# Substitutions in an antibody against a CSD domain-containing protein

The target is a CSD domain-containing protein from Actinomycetota: MGPGRTSRRSGAVAAFDDGSGLGEVVDEAGDRWPFHCTAVADGSRTIAAGTAVAFTLVPGRAGRWEAADLRPA

The starting antibody Fv, numbered sequentially along each chain: VH: EVQLVESGGALVQPGRSLRLSCAASGFTLSSYFMHWVRQAPGKGLEWVSGIFGNGNVTGYADSVKGRFTISRDNAKNSLYLQVNSLRAEDTALYYCVKGNDVKTDSGFIQDIMEYWGQGTLVTVSS VL: DIVMTQFPLSLPVTPGEPASISCRSSQSLLSSIGFNYLDWYLQKPGQSPQLLIYLASNRASGVPDRFSGSGSGTDFTLKISRVEAEDVGVYYCMQYSKWYTFGQGTRLEIK

Folding the sequences together gives this model.
Amino acid sequence: MGPGRTSRRSGAVAAFDDGSGLGEVVDEAGDRWPFHCTAVADGSRTIAAGTAVAFTLVPGRAGRWEAADLRPA
Amino acid sequence: EVQLVESGGALVQPGRSLRLSCAASGFTLSSYFMHWVRQAPGKGLEWVSGIFGNGNVTGYADSVKGRFTISRDNAKNSLYLQVNSLRAEDTALYYCVKGNDVKTDSGFIQDIMEYWGQGTLVTVSS
Amino acid sequence: DIVMTQFPLSLPVTPGEPASISCRSSQSLLSSIGFNYLDWYLQKPGQSPQLLIYLASNRASGVPDRFSGSGSGTDFTLKISRVEAEDVGVYYCMQYSKWYTFGQGTRLEIK
């Protein structure tokens, strides 16, 4: 069973690079998910490493799973 | 300079509890992923627990789940591990470990376990 | 849970010769974005562990270029092109695709 793309998850931003717009979250199950800055829900395209977030999983480019709708918790 | 100083290890009987502490300096502890990793005498490394974000994500190895609790105190810049119902197999040197972000050649920033303390020894013996 | 298996467990080496240590995971460590969640650590005698390689192939800061990591998915290798006396210690691989799991360690010794 793949990750549930409609399930909201709790996580923490493990990394984010403003220059590339790429980041990663770790969730409550210990899984790591990449995200692009466009996934930050407030439209700012930035989020600090260390931030507690809620997010969902969606299919990304080339069928890869990624985090979406990142909202500070 | 990053420093991690563990304390609270002791010789105790099975079934007892301890609280392990890690005093951090040179950085704000709450800004980083933090971990406990243990090493039984003469044995390999075992990840025990980690705390991430504002504490909203915590993880535990199956061998300690339900018995150990990781926490931190931001005002004291300290990490804790409450170790309950201790067993002989919990005998180990317990390291406090700080995560840090590194940048790959492709531009991803990745958290890694980079800074390790010297450890505090827990001995569980009848 | 992901099981990490290292081999050999003991590796005696003549100084100046190459060394190779293997690490196998019970599940693929390859992420959806193409990175392998696999690090290598060295624990020298009497010291805390130190990071050597992250994401399977990236050398950590200050690590000599005689160390290299390779592999993908379930099979990973750490190579030392010419072993020096300071390389003695126990080498661990660690997966972080799902929580964190270390291999059992490979003890490298000078014979």
């Amino acid at each position: 069973m793949g990750p549930g793309r409609t399930s909201r998850r709790s996580g923490a931003v493990a990394a984010f690079d403003d220059g590339s717009g790429l980041g990663e979250v770790v969730d409550e199950a210990g899984d790591r998910w990449p995200f692009h800055c466009t996934a930050v829900a407030d439209g700012s395209r930035t989020i600090a490493a260390g931030t507690a977030v809620a997010f969902t999983l969606v299919p990304g480019r080339a069928g890869r799973w990624e985090a979406a709708d990142l909202r500070p918790a | 300079e990053v420093q991690l100083v563990e304390s609270g290890g002791a010789l105790v009987q099975p079934g007892r509890s301890l609280r392990l502490s890690c005093a951090a300096s040179g950085f704000t502890l709450s800004s980083y992923f933090m971990h406990w990793v243990r090493q039984a005498p003469g044995k390999g490394l075992e990840w025990v627990s980690g705390i991430f974000g504002n504490g909203n994500v915590t993880g535990y190895a199956d061998s300690v789940k339900g018995r150990f609790t990781i926490s931190r105190d931001n005002a004291k810049n300290s990490l804790y591990l409450q170790v309950n119902s201790l067993r002989a197999e919990d005998t180990a040197l317990y390291y406090c470990v700080k995560g840090n972000d590194v940048k790959t050649d492709s531009g991803f920033i990745q958290d890694i376990m980079e800074y390790w303390g010297q450890g505090t020894l827990v001995t569980v013996s009848s | 849970d992901i099981v990490m298996t290292q081999f050999p467990l003991s590796l005696p080496v003549t100084p100046g010769e190459p060394a190779s240590i293997s690490c196998r995971s019970s599940q693929s460590l390859l992420s959806s974005i193409g990175f392998n969640y696999l690090d290598w650590y060295l624990q020298k005698p009497g010291q805390s562990p130190q990071l050597l390689i992250y994401l399977a192939s990236n050398r950590a800061s200050g690590v000599p270029d005689r160390f290299s990591g390779s592999g993908s998915g379930t099979d990973f290798t750490l190579k030392i092109s010419r072993v020096e006396a300071e390389d003695v210690g126990v080498y661990y691989c660690m997966q972080y695709s799902k929580w964190y799991t270390f291999g059992q360690g490979t003890r490298l010794e000078i014979k």

All structures and binding outcomes here are computer predictions from a model's assessment of the interface, not measurements.

## Trial 1: heavy-chain D to F at position 101

Problem: Heavy-chain D101 only grazes target A14, A15 and A49. What happens with a ring there?

Solution: The design ranks better and becomes the incumbent. F101 rests against target A14, A49 and G50, a nonpolar patch that probably suits a ring more than a charge. Nearby, heavy-chain I109 gains a backbone hydrogen bond with target F16, while heavy-chain K103 loses its salt bridge to target D17.

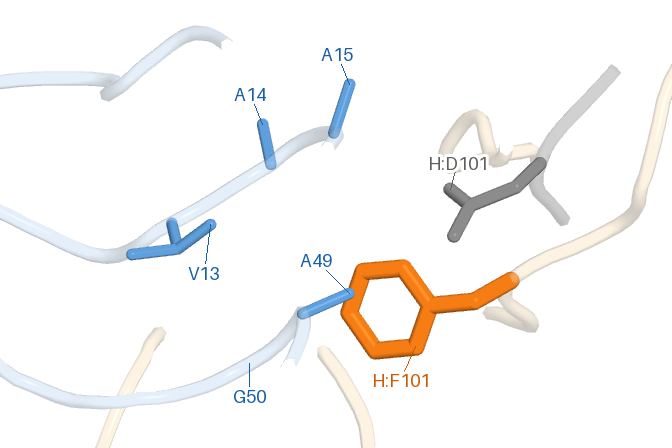
Heavy-chain D (gray) to F (orange) at position 101 is shown with target A14, A49 and G50 (blue). Each close-up shows one of several predicted models, with close polar atoms joined by dashes; the description keeps to bonds found in a majority of the models.

## Trial 2: heavy-chain N to F at position 54, light-chain Y to N at position 37

Problem: Heavy-chain N54 touches target A52 and hydrogen-bonds to A73's backbone. Light-chain Y37 lies against target E24 and R32, hydrogen-bonding to E24. How do the replacements fare?

Solution: They score far below the incumbent. F54 meets target T51, and N37 hardly reaches its partners. Either lost hydrogen bond could contribute.

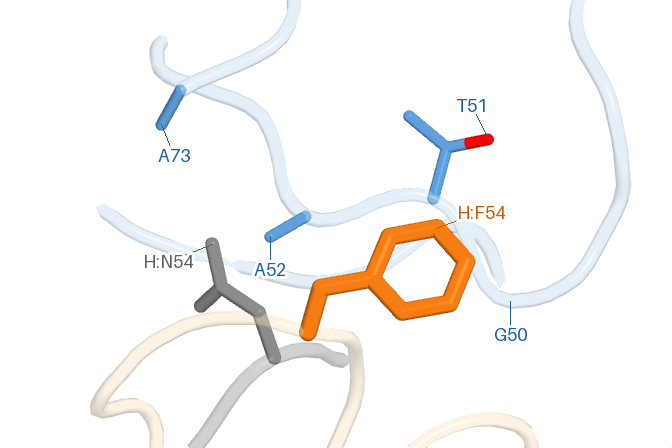
Heavy-chain N to F at position 54 appears with target T51, A52 and A73.

## Trial 3: heavy-chain N to K at position 56, light-chain Y to Q at position 37

Problem: Heavy-chain N56 touches target A52 and bonds to G11's backbone; light-chain Y37 bonds to target E24. What do flexible side chains bring?

Solution: Predicted affinity is lower. Q37 keeps the bond without the ring's packing, while K56 merely brushes target E28. Both sites seem to fit more loosely.

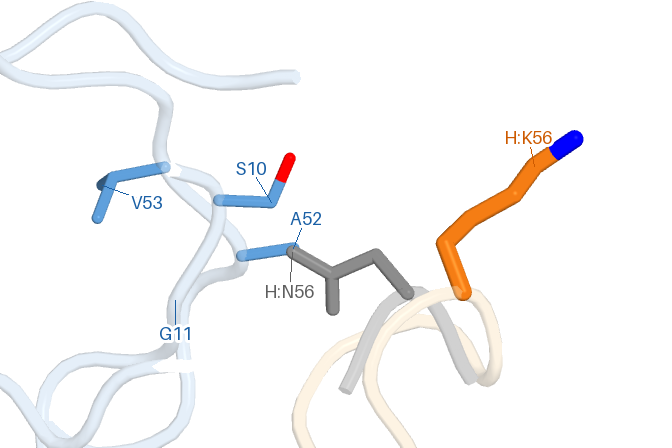
Heavy-chain N to K at position 56 appears with target G11 and A52.

## Trial 4: heavy-chain N to S at position 56, light-chain Y to F at position 37

Problem: These same residues hydrogen-bond to target G11 and E24. What if one shortens and the other sheds its hydroxyl?

Solution: The pair ranks far worse. F37 still packs, but both bonds disappear, suggesting that at least one matters.

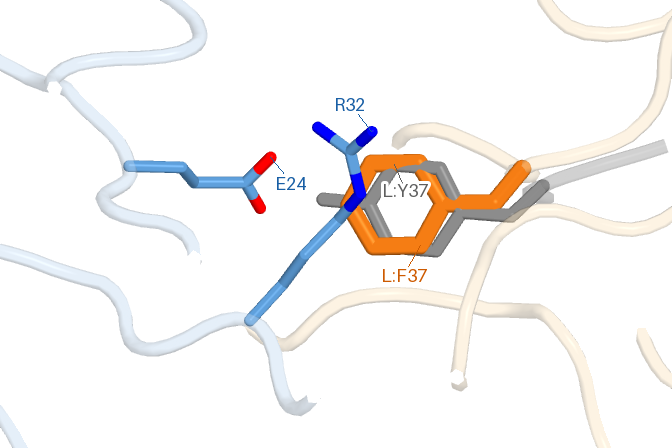
Light-chain Y to F at position 37 appears with target E24 and R32.

## Trial 5: heavy-chain F to M at position 33 and G to R at position 107

Problem: Heavy-chain F33 covers target A12, A14 and V26, while heavy-chain G107 skims target D17. Which way does the ranking move?

Solution: The design ranks far worse. M33 retains only target A14, and R107 forms no salt bridge. Reduced nonpolar coverage is a plausible cause.

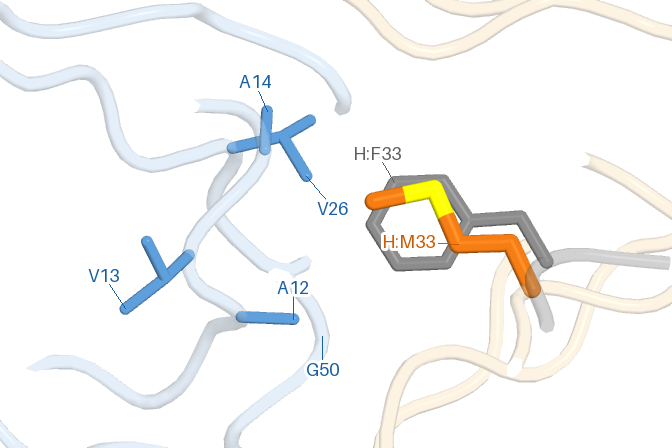
Heavy-chain F to M at position 33 appears with target A12, A14 and V26.

## Trial 6: heavy-chain F to Y at position 33, light-chain S to N at position 31

Problem: Heavy-chain F33 occupies that nonpolar patch, and light-chain S31 grazes target E24. What do a hydroxyl and an amide do?

Solution: Predicted affinity is much lower. Y33 bonds to target V13's backbone but leaves A14 and V26, while N31 stays peripheral. The patch may disfavor polarity, though neither substitution is isolated.

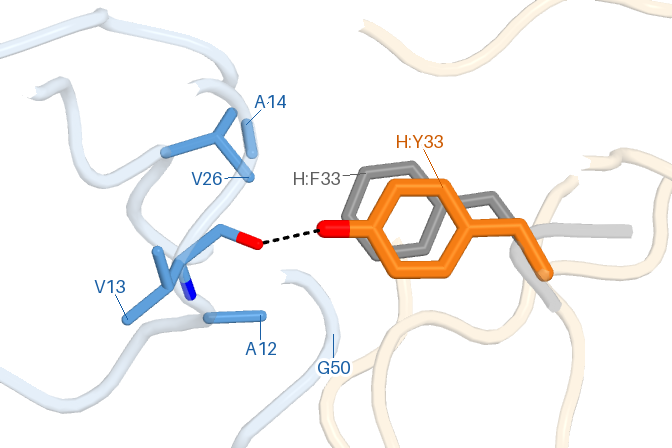
Heavy-chain F to Y at position 33 appears with target A12, V13 and A14.

## Trial 7: light-chain Y to R at position 37 and K to Q at position 98

Problem: Light-chain Y37 contacts target E24 and R32; light-chain K98 forms a salt bridge with target D31. What comes of relocating a positive charge?

Solution: The ranking is about level, and the incumbent stays. R37 pairs with target E24 but approaches positive R32; Q98 trades its bridge for a bond to target A29's backbone. Gains and losses may cancel.

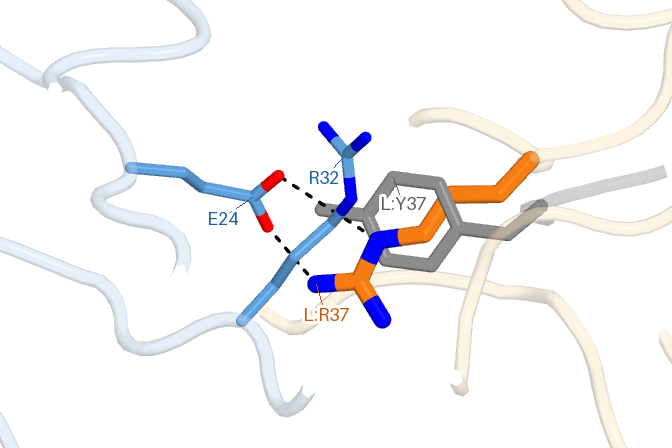
Light-chain Y to R at position 37 appears with target E24 and R32.

## Trial 8: heavy-chain N to D at position 54 and Q to F at position 110

Problem: Heavy-chain N54 contacts target A52 and A73; heavy-chain Q110 skims target A14, A15, E24 and R32. How do an acid and a ring compare?

Solution: They score about the same and are not kept. D54 bonds to the target backbone at G50 and A52, and F110 meets target A15, perhaps offsetting heavy-chain N56's lost contacts.

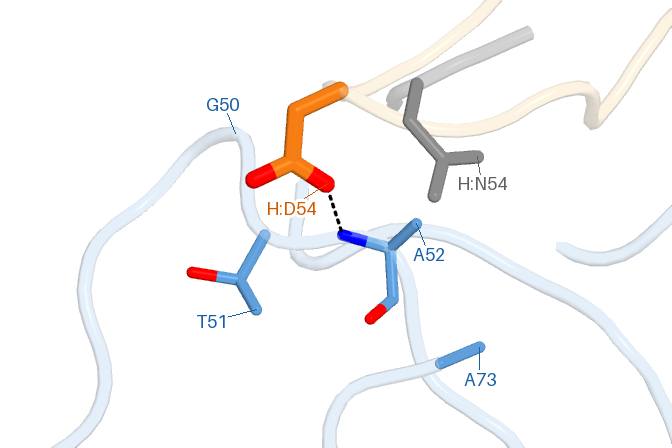
Heavy-chain N to D at position 54 appears with target G50, A52 and A73.

## Trial 9: heavy-chain F to K at position 33 and G to A at position 53

Problem: Heavy-chain F33 covers target A12, A14 and V26; heavy-chain G53 brushes target A12, G50 and A52. What follows from adding a charge and a methyl?

Solution: The design falls far below the incumbent. K33 finds no steady partner, and A53 only grazes target G50. Losing the ring's packing probably hurts.

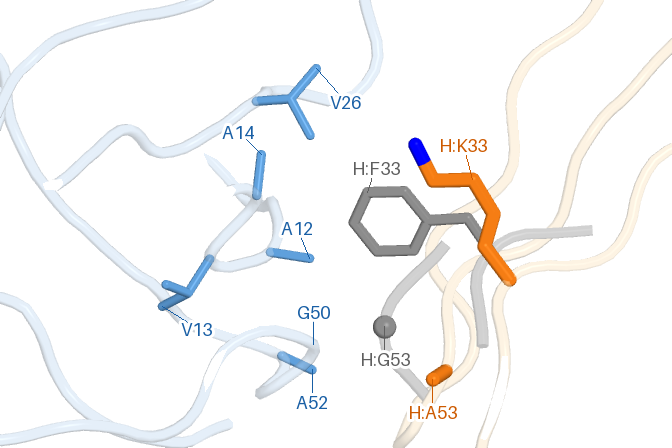
Heavy-chain F to K at position 33 and G to A at position 53 appear with target A12, A14 and G50.

## Trial 10: heavy-chain Q to L at position 110, light-chain S to G at position 32

Problem: Heavy-chain Q110 sits loosely near target A14 and A15, and light-chain S32 touches target R64. What is the effect of removing both polar groups?

Solution: Predicted affinity is higher, and both substitutions join the incumbent. L110 settles on target A15, while G32 makes only faint contacts. Heavy-chain F108 and I109 gain packing against target F16 and A49, respectively. A snugger nonpolar loop may explain this, although the credit cannot be divided.

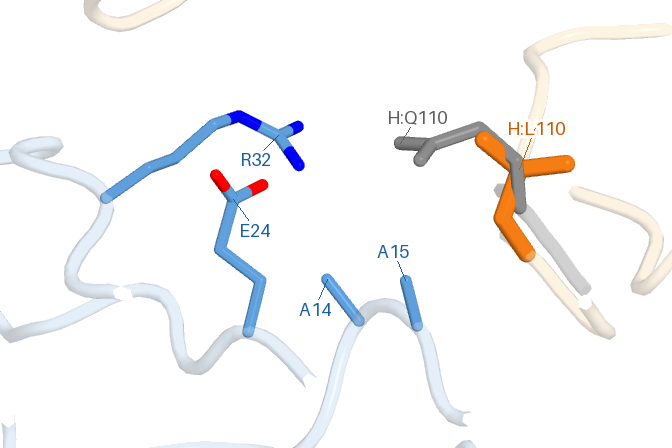
Heavy-chain Q to L at position 110 appears with target A14 and A15.

## Trial 11: heavy-chain F to V at position 52, light-chain K to N at position 98

Problem: Heavy-chain F52 grazes target A12 and V26; light-chain K98 pairs with target D31. How do smaller residues fare?

Solution: They rank far worse. V52 meets target V26, and N98 hydrogen-bonds to target A29, G30 and D31. The salt bridge goes, but trial 7 tolerates that, so the cause is unclear.

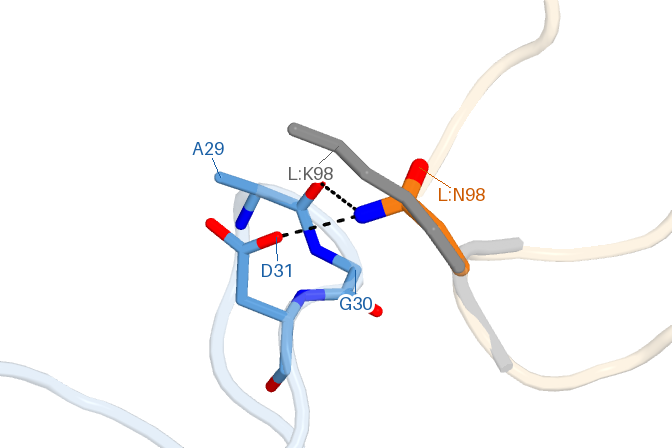
Light-chain K to N at position 98 appears with target A29, G30 and D31.

## Trial 12: heavy-chain F to K at position 33

Problem: Heavy-chain F33 now covers target A12, A14 and G50. What does lysine do alone?

Solution: Predicted affinity is much lower. K33 abandons that packing and approaches target R32, likely adding repulsion to the loss of nonpolar contact.

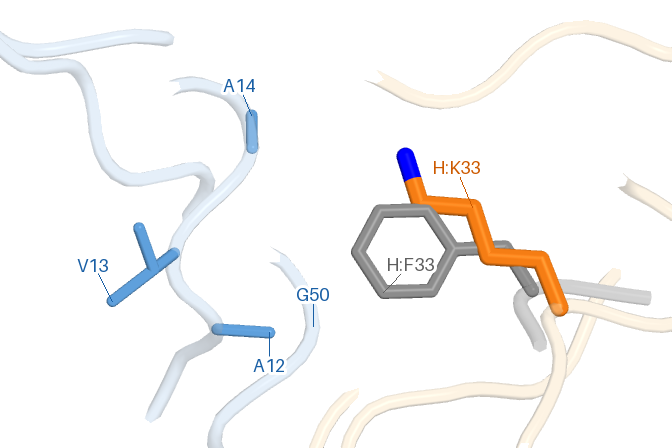
Heavy-chain F to K at position 33 appears with target A12, A14 and G50.

## Trial 13: heavy-chain G to V at position 53 and N to W at position 56

Problem: Heavy-chain G53 skims target A12, G50 and A52; heavy-chain N56 contacts target G11 and A52. What does extra bulk do?

Solution: It scores below the incumbent. V53 meets target G50, and W56 spreads across target S10, G11, A52, V53 and A73. Heavy-chain N54 loses its contacts, possibly through crowding.

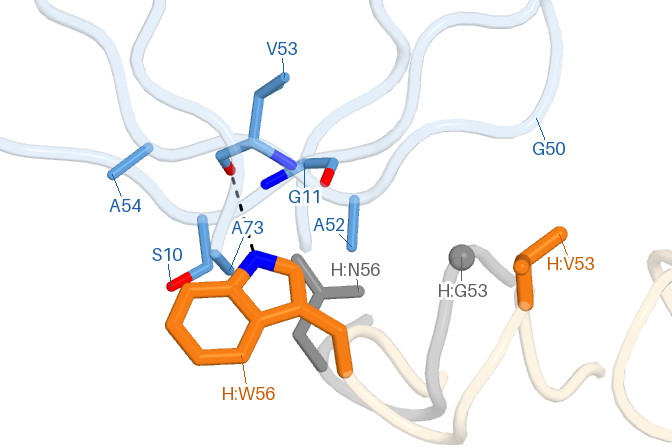
Heavy-chain G to V at position 53 and N to W at position 56 appear with target G11, G50 and A52.

## Trial 14: light-chain Y to Q at position 96 and W to Y at position 99

Problem: Light-chain Y96 bonds through its backbone to target R32; light-chain W99 covers target E28, A29 and G30. How does the prediction respond?

Solution: Predicted affinity is about unchanged, and the incumbent stays. Q96 keeps the backbone bond and Y99 engages the same target turn, which probably explains the tolerance.

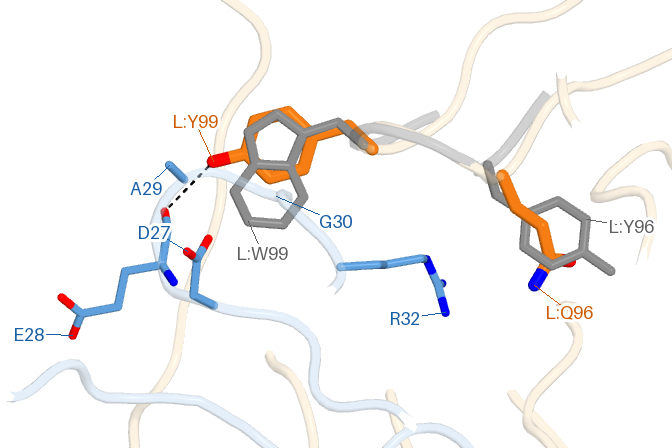
Light-chain Y to Q at position 96 and W to Y at position 99 appear with target A29, G30 and R32.

## Trial 15: heavy-chain N to Y at position 54, light-chain I to N at position 33

Problem: Heavy-chain N54 contacts target A52 and A73; light-chain I33 leans on target E24. Where does this pair rank?

Solution: It ranks far worse. Y54 shifts to target G50 and T51, and N33 bonds to target G23's backbone. As in trial 2, a ring at 54 may fit poorly.

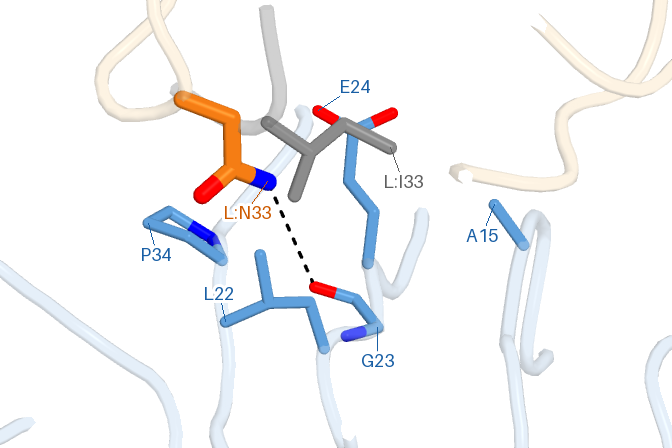
Light-chain I to N at position 33 appears with target G23 and E24.

## Trial 16: heavy-chain V to Y at position 57

Problem: Heavy-chain V57 rests on target S10 and G11. What comes of a longer reach?

Solution: The design scores far below the incumbent. Y57 adds packing and hydrogen bonds with target D27 and E28, but heavy-chain N54 and N56 lose their bonds to the target backbone. The ring plausibly displaces its own loop.

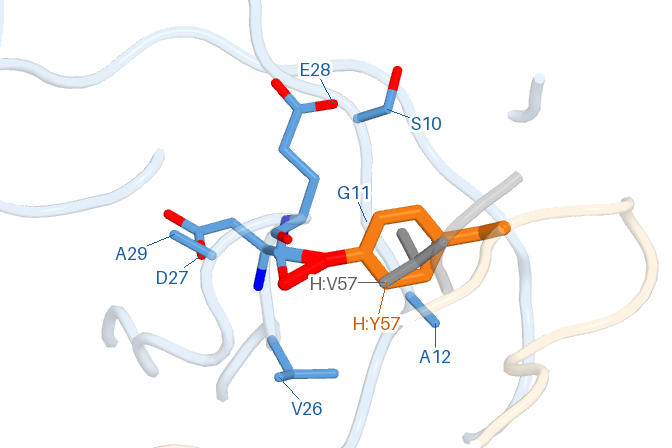
Heavy-chain V to Y at position 57 appears with target S10, G11, D27 and E28.

## The resulting design

The best design ranks far better than the start. It carries heavy-chain D to F at position 101 and Q to L at position 110, plus light-chain S to G at position 32.

Its sequence: VH: EVQLVESGGALVQPGRSLRLSCAASGFTLSSYFMHWVRQAPGKGLEWVSGIFGNGNVTGYADSVKGRFTISRDNAKNSLYLQVNSLRAEDTALYYCVKGNFVKTDSGFILDIMEYWGQGTLVTVSS VL: DIVMTQFPLSLPVTPGEPASISCRSSQSLLSGIGFNYLDWYLQKPGQSPQLLIYLASNRASGVPDRFSGSGSGTDFTLKISRVEAEDVGVYYCMQYSKWYTFGQGTRLEIK

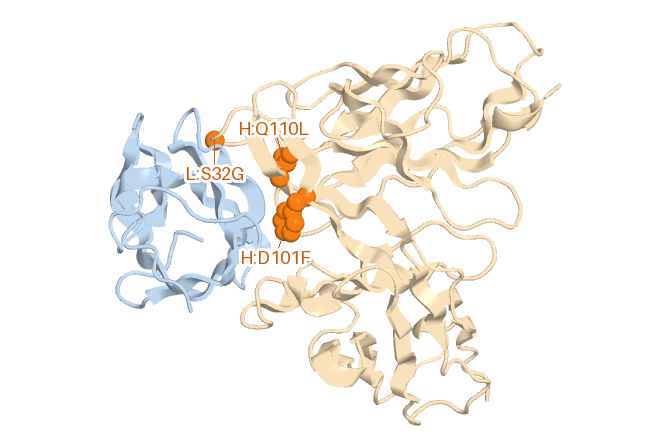
The final complex shows the target in pale blue, the binder in pale orange and the substituted side chains as orange spheres.

## What this target wants

The predictions favor nonpolar side chains over the target's alanine-rich face: phenylalanine at heavy-chain 33 and 101 and, less certainly, leucine at 110. Heavy-chain F108 adds packing, while I109 and D111 pair backbone to backbone with target F16 and A14.

At heavy-chain 54, 56 and 57, they favor compact residues, with the first two able to hydrogen-bond to the target backbone. Paired trials suggest that light-chain 37 should both bond to target E24 and pack against R32. Light-chain 99 covers the target's A29 and G30 with either tryptophan or tyrosine.

The predictions disfavor lysine at heavy-chain 33, tyrosine at 57, and probably large rings at 54 and 56. New contacts from a bulky residue need weighing against those its neighbors lose.